# Nanobody mutations against a DUF982 domain-containing protein

The target was a DUF982 domain-containing protein from Rhizobiaceae.

Target sequence: MSARPFSPVWVTLPGRPPRRVDSAFEALECLMGGWPITTHSTYRRAVQACRDAIDGFVPATKAREAFLAAARTIGATTSTKPAKHHDIAAAARASKGAFDGIVQL

Starting nanobody, numbered sequentially: EVQLQASGGGLVQAGGSLRLSCAASGRTYSIVITAWFRQAPGKEREFVTAIYGNGMPLSYTDSVKGRFTISRDNAKNTVYLEMNSLKPEDTAVYYCATAVSLLGARNFRPSSFDYWGQGTQVTVSS

A model of the two together, with the target as the first chain:
Amino acid sequence: MSARPFSPVWVTLPGRPPRRVDSAFEALECLMGGWPITTHSTYRRAVQACRDAIDGFVPATKAREAFLAAARTIGATTSTKPAKHHDIAAAARASKGAFDGIVQL
Amino acid sequence: EVQLQASGGGLVQAGGSLRLSCAASGRTYSIVITAWFRQAPGKEREFVTAIYGNGMPLSYTDSVKGRFTISRDNAKNTVYLEMNSLKPEDTAVYYCATAVSLLGARNFRPSSFDYWGQGTQVTVSS
């Protein structure tokens, strides 16, 4: 099964480096990994939308929208652009990522 | 990179209880799945149970359902395995392992797990 790609988003969870997320599969990995709060309805909707997109029941854009709503609920920073291009690899690894780069890919 | 420290094994009589711990350090935010495996003498390493990095239980092998409970203490980056109603057939070396991808959940094969702790021996006497 394809990962169900969507337009990239860079998500910075509190105290974590920014992570590029460009598929429903990667979004689900974020939600099931170290996601800090799993009791909000936006979280449950995001998990379901990502699963449904991976299974082919909804478009990948539905998973992306639901994932971003869950990220906003917990105060994560999101961007459609990475850091300055010469810092992209370092930014993906940054701890405590107060990372404000915006670069269209 | 992730380092894992498994502990809590020991000798108990059948019907007894033990709690195993798997403390993680390093890049713990990358962990998607933590699992316990066990290996009895002369047998292949087998899956026991797993938990998502966010603390939601994922799966239990049939022989331990209702007796074993996996949980996670997020503040300590530690996964626990509470083993109750222990049987002699639970005797094994228990290993904790972590995966940084959801692919580790597909078949729970040892090769799908990225980091491994040292084993801790559990011995259940009749």

However plausible, the structures and binding effects described here were computed, not measured.

## Step 1: Glu29 and Phe56

The nanobody received glutamate in place of Tyr29 (CDR1) and phenylalanine in place of Met56 (CDR2). Tyr29 had rested against target Arg16 and Pro17, while Met56 had grazed target Met32 and Tyr43.

The variant was predicted to bind worse, and the starting sequence remained the working design. No reliable binding pose emerged, perhaps because glutamate could not reproduce the aromatic packing.

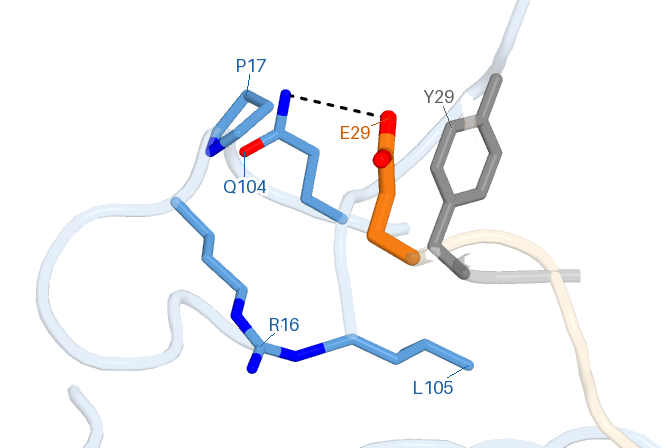
Glutamate in place of Tyr29 near target Arg16 and Pro17, with the old side chain gray, the new orange and target residues blue. Only one of the repeated predictions is pictured each time, with dashes for its possible hydrogen bonds; the text goes by what most predictions agree on, which may be fewer bonds.

## Step 2: Glu56, Lys100 and Leu108

This step put glutamate in place of the loosely contacting Met56 and, in CDR3, lysine in place of Val100 and leucine in place of Phe108. Neither CDR3 residue had touched the target consistently.

Predicted affinity rose, and all three mutations entered the working design. Glu56 formed a salt bridge with target Arg51, while Lys100 and Leu108 made no lasting contact. Binder Asn54 lost its hydrogen bond to the target's Leu31 backbone and its packing against target Thr38. The charge pair plausibly outweighed these losses, although its contribution was not isolated.

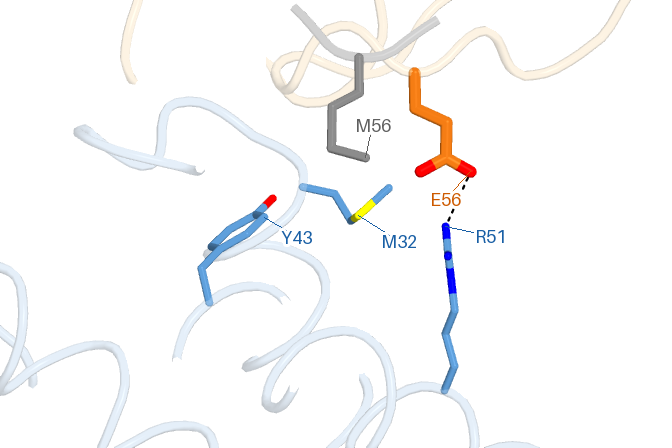
Glutamate in place of Met56, with target Met32, Tyr43 and Arg51.

## Step 3: His101 and Glu102

CDR3 received histidine in place of Ser101 and glutamate in place of Leu102. Ser101 and the Leu102 backbone had hydrogen-bonded to target Glu29, and the leucine had nestled against the target's helical Phe25, Leu28 and Glu29.

The predicted loss was large, and the variant could not be placed reliably. A carboxylate probably suited neither the nonpolar patch nor its acidic neighbor.

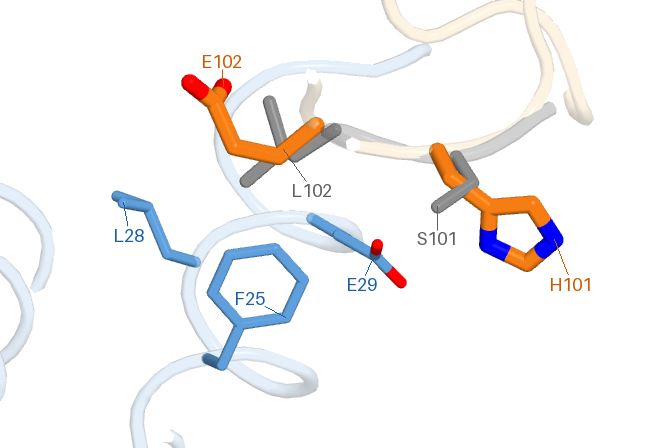
Binder His101 and Glu102, with target Phe25, Leu28 and Glu29.

## Step 4: Val31 and Leu52

The mutations were valine in place of Ile31 (CDR1), which had brushed target Gly33 and Gly34, and leucine in place of Tyr52 (CDR2), which had lain against target Met32.

This was a far poorer predicted binder, with an uncertain pose. Methionine packs well against aromatic rings, an interaction leucine may have failed to replace.

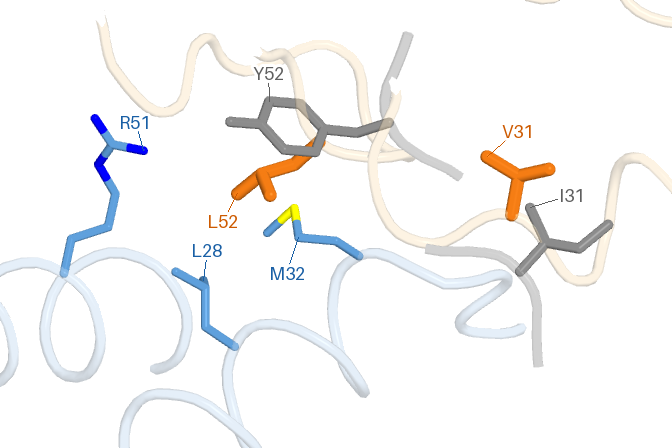
Binder Val31 and Leu52, with target Leu28, Met32 and Arg51.

## Step 5: Phe52 and Tyr103

Phenylalanine in place of Tyr52 accompanied tyrosine in place of Leu103 (CDR3). The original residues had contacted target Met32 and Phe25, respectively.

Predicted affinity fell sharply. Phe52 still met target Met32, but the pose shifted, Tyr103 only skimmed target Phe25, and binder Tyr29 lost its packing with target Pro17. The bulkier Tyr103 may have fitted poorly, though the missing hydroxyl at position 52 could also have mattered.

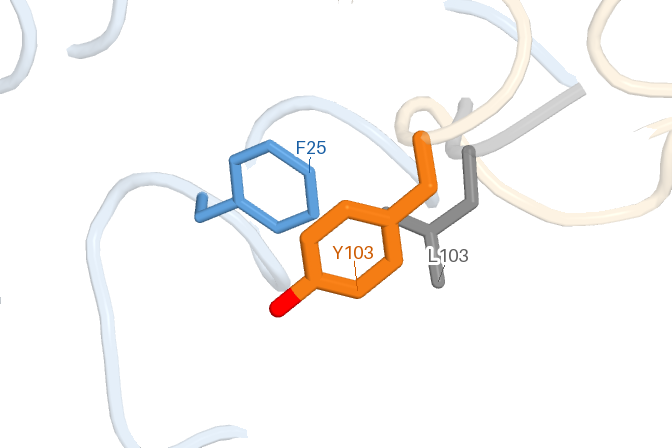
Tyrosine in place of Leu103, with target Phe25.

## Step 6: Ala53 and Phe101

This step introduced alanine in place of Gly53 (CDR2) and phenylalanine in place of Ser101. Gly53 had shared a main-chain hydrogen bond with target Met32, and Ser101 had bonded to target Glu29.

The pair was predicted to destabilize the complex greatly, leaving no dependable pose. Phenylalanine lacked serine's hydrogen-bond donor, and alanine may have crowded the adjoining backbones.

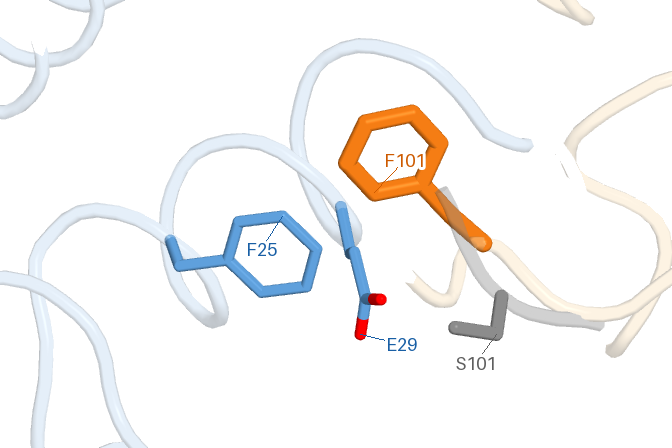
Binder Phe101 overlaid on the earlier pose, with target Phe25 and Glu29.

## Step 7: Ile32, Val33 and Tyr107

CDR1 received isoleucine in place of Val32 and valine in place of Ile33, and CDR3 tyrosine in place of Asn107. Val32 had lightly touched target Glu29, Met32 and Gly33; the others had no persistent contact.

The result was a predicted loss. Ile32 pressed against target Glu29, but binder Leu103 lost its packing with target Phe25, possibly an unfavorable exchange.

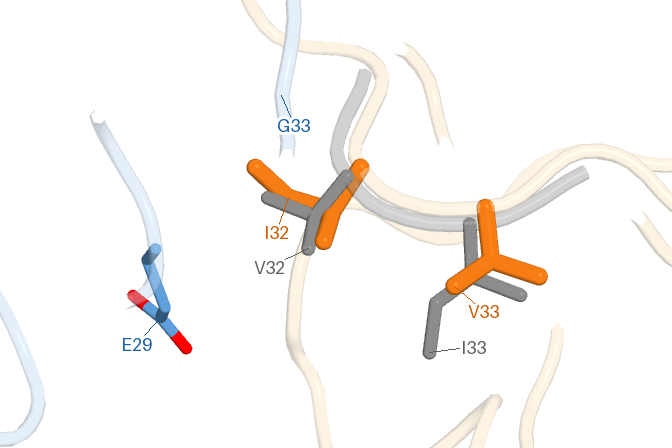
Binder Ile32 and Val33, with target Glu29 and Gly33.

## Step 8: Lys56, Arg102 and Asn103

Lysine in place of Glu56, the partner of target Arg51, came with arginine in place of Leu102 and asparagine in place of Leu103. Both leucines had leaned on target Phe25.

The variant was predicted to bind far worse. Its pose was unresolved, but repulsion from target Arg51 and lost hydrophobic packing were likely causes.

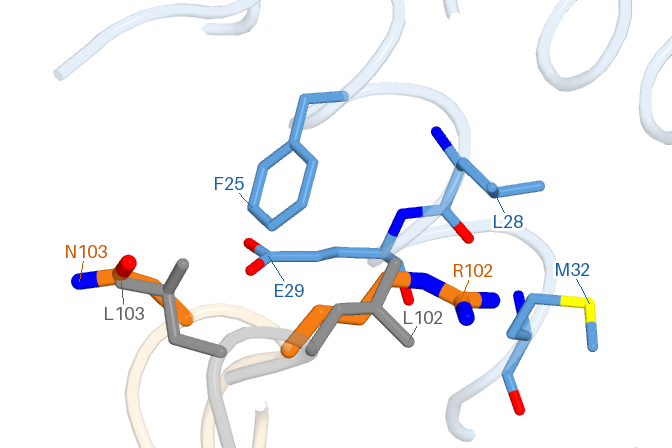
Binder Arg102 and Asn103 overlaid on the earlier pose, with target Phe25, Leu28, Glu29 and Met32.

## Step 9: Leu53, Gln56 and Val101

The nanobody received leucine in place of Gly53, glutamine in place of Glu56 and valine in place of Ser101. These positions had made polar contacts with the target's Met32 backbone, Arg51 and Glu29, respectively.

A large predicted loss followed, without a trustworthy pose. Added bulk, the lost charge and the missing hydroxyl could each have contributed.

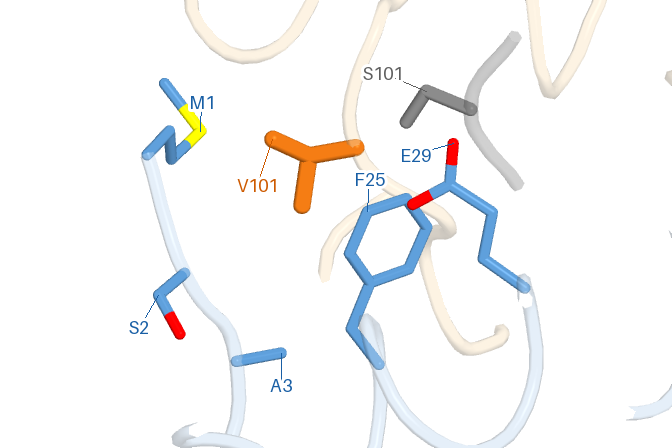
Valine in place of Ser101, with target residues including Phe25 and Glu29.

## Step 10: Lys29, Glu52 and Trp56

This step combined lysine in place of Tyr29, glutamate in place of Tyr52 and tryptophan in place of Glu56. Between them, the tyrosines had covered target Arg16, Pro17 and Met32, while Glu56 had paired with target Arg51.

Predicted affinity fell steeply, and no clear pose emerged. Charged side chains probably substituted poorly for the rings, and tryptophan could not form a salt bridge.

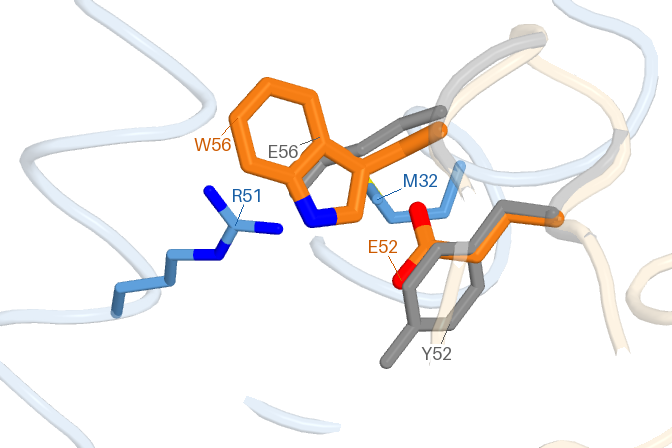
Binder Glu52 and Trp56 overlaid on the earlier pose, with target Met32 and Arg51.

## Step 11: Ile57 and Ala104

The mutations were isoleucine in place of Pro57 (CDR2) and alanine in place of Gly104 (CDR3). Neither original residue had maintained contact with the target.

The variant was predicted to bind better and became the working design. The new residues also lacked lasting contacts, so the interface offered no direct explanation. Replacing proline or glycine alters backbone freedom, which may have helped position the neighboring binder residues Glu56 and Leu103.

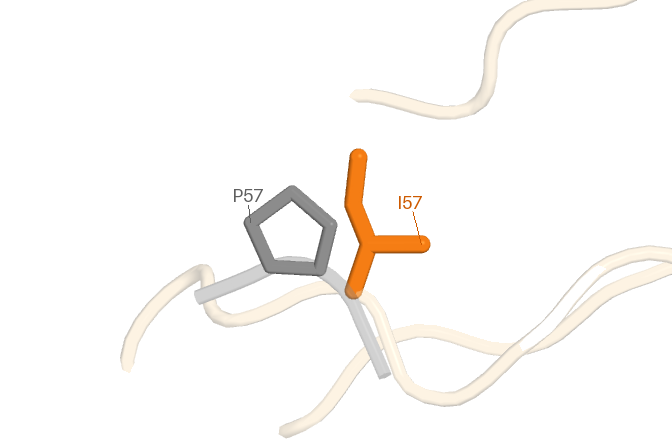
Isoleucine in place of Pro57, with no target residue near enough to show.

## Step 12: His52 and Phe56

Histidine in place of Tyr52 accompanied phenylalanine in place of Glu56, at positions that had engaged target Met32 and Arg51.

Together they were predicted to destabilize the complex severely. The pose was uncertain, but the smaller, more polar ring at 52 and the missing charge at 56 were plausible causes.

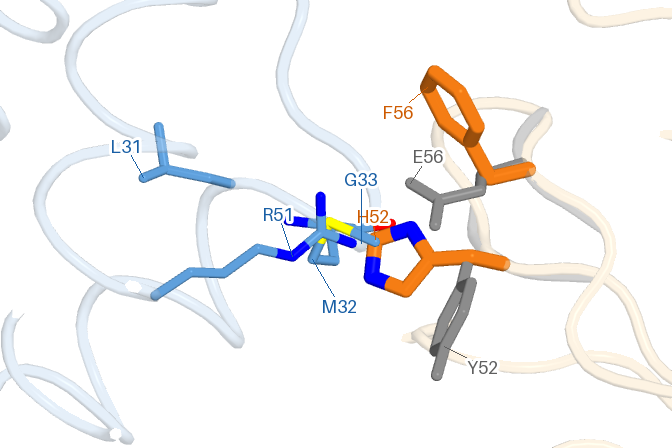
Binder His52 and Phe56 overlaid on the earlier pose, with target residues including Met32 and Arg51.

## Step 13: Asn29 and Arg32

CDR1 received asparagine in place of Tyr29, which had rested on target Arg16 and Pro17, and arginine in place of Val32, which had grazed target Glu29, Met32 and Gly33.

This much poorer predicted binder could not be positioned with confidence. Asparagine offered less packing surface, and arginine may have been too long for its site.

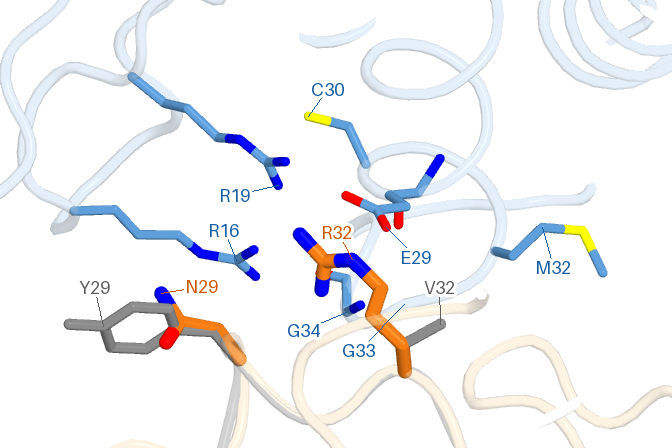
Binder Asn29 and Arg32 overlaid on the earlier pose, with target residues including Arg16, Glu29 and Met32.

## Step 14: Trp29, Ile56 and Trp102

This step put tryptophan in place of both Tyr29 and Leu102, and isoleucine in place of Glu56. Tyr29 had contacted target Arg16 and Pro17; Glu56, target Arg51; and Leu102, target Phe25, Leu28, Glu29 and Met32.

The predicted loss was large and the pose unreliable. Larger hydrophobic groups apparently could not compensate for the salt bridge, and may themselves have fitted badly.

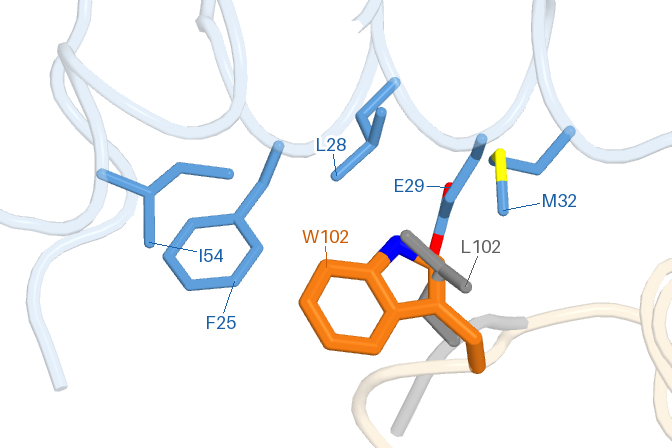
Binder Trp102, with target residues including Phe25, Leu28 and Met32.

## Step 15: Tyr31, Met52 and Thr103

The mutations were tyrosine in place of Ile31, methionine in place of Tyr52 and threonine in place of Leu103. Ile31 had skimmed target Gly33 and Gly34; the others had lain against target Met32 and Phe25, respectively.

Predicted affinity fell markedly, with no dependable pose. Flexible methionine and small, polar threonine may have weakened both packing sites.

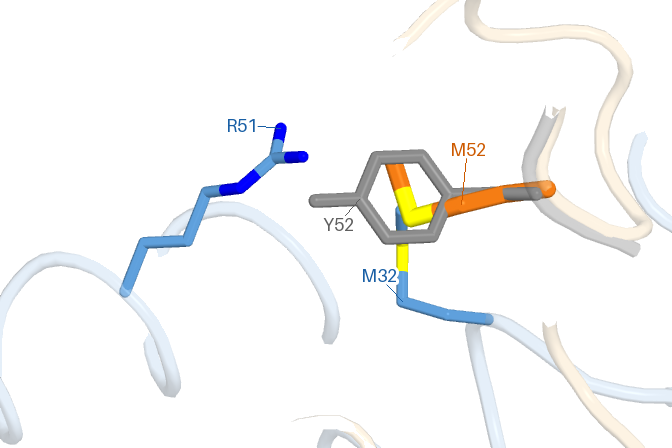
Binder Met52 overlaid on the earlier pose, with target Met32 and Arg51.

## Step 16: Gln31 and Leu52

Glutamine in place of Ile31, which had bordered target Gly33 and Gly34, came with leucine in place of Tyr52, a partner of target Met32.

The variant was predicted to bind much worse and lacked a clear pose. The parallel with step 4 suggested Leu52 as a cause, although position 31 changed both times.

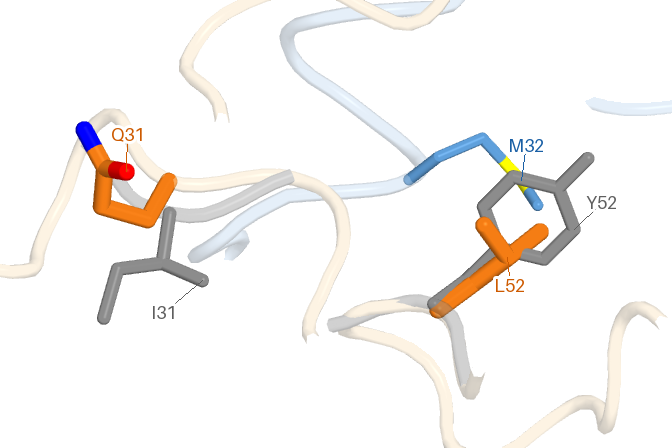
Binder Gln31 and Leu52 overlaid on the earlier pose, with target Met32.

## Step 17: Val52 and Trp106

The nanobody received valine in place of Tyr52 and tryptophan in place of Arg106 (CDR3). Tyr52 had pressed against target Met32, while Arg106 had scarcely reached target Met1.

A large predicted loss resulted. No reliable pose was available to explain it, though valine may have been too short to replace the ring.

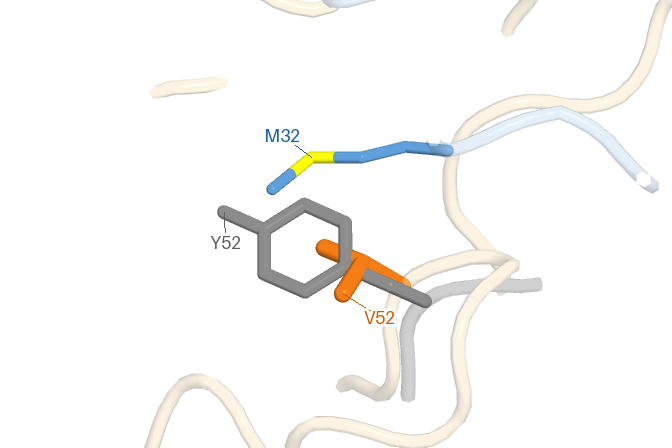
Valine in place of Tyr52, with target Met32.

## The final design and the target's preferences

The best design came from step 11 and carried Glu56, Ile57, Lys100, Ala104 and Leu108. It was predicted to bind far better than the starting nanobody, with moderate confidence in its interface.

Final sequence: EVQLQASGGGLVQAGGSLRLSCAASGRTYSIVITAWFRQAPGKEREFVTAIYGNGEILSYTDSVKGRFTISRDNAKNTVYLEMNSLKPEDTAVYYCATAKSLLAARNLRPSSFDYWGQGTQVTVSS

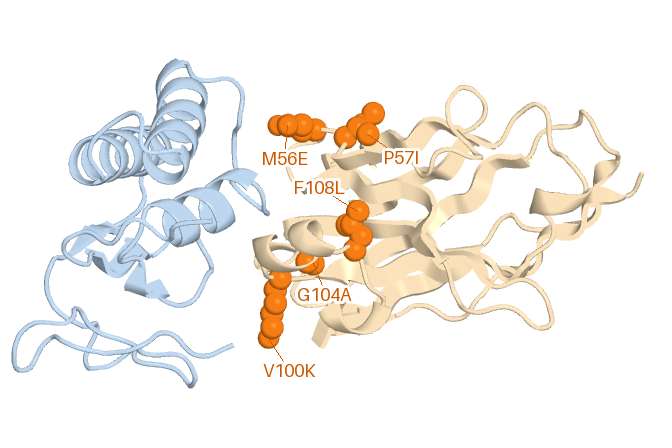
The final complex, with the target pale blue, the binder pale orange and the mutated side chains as orange spheres.

The predictions favored a binder that combined close packing with complementary polar groups. In CDR3, this meant medium-sized aliphatic residues, Leu102 and Leu103, against target Phe25, and a small hydrogen-bond donor, Ser101, beside target Glu29. In CDR1, Tyr29 supplied an aromatic surface for target Arg16 and Pro17.

In CDR2, the predictions favored Tyr52 against target Met32, with Gly53 and Asn54 bonding to that residue's backbone and Asn54 also to target Tyr43. An acidic side chain at position 56 complemented target Arg51.

The predictions argued against replacing either tyrosine, enlarging Gly53 or Ser101, putting polar or bulky residues at 102 and 103, or removing the negative charge at 56. Because mutations always came in groups, these individual preferences remained inferences. Both predicted gains left the main contact residues in place and changed positions around them.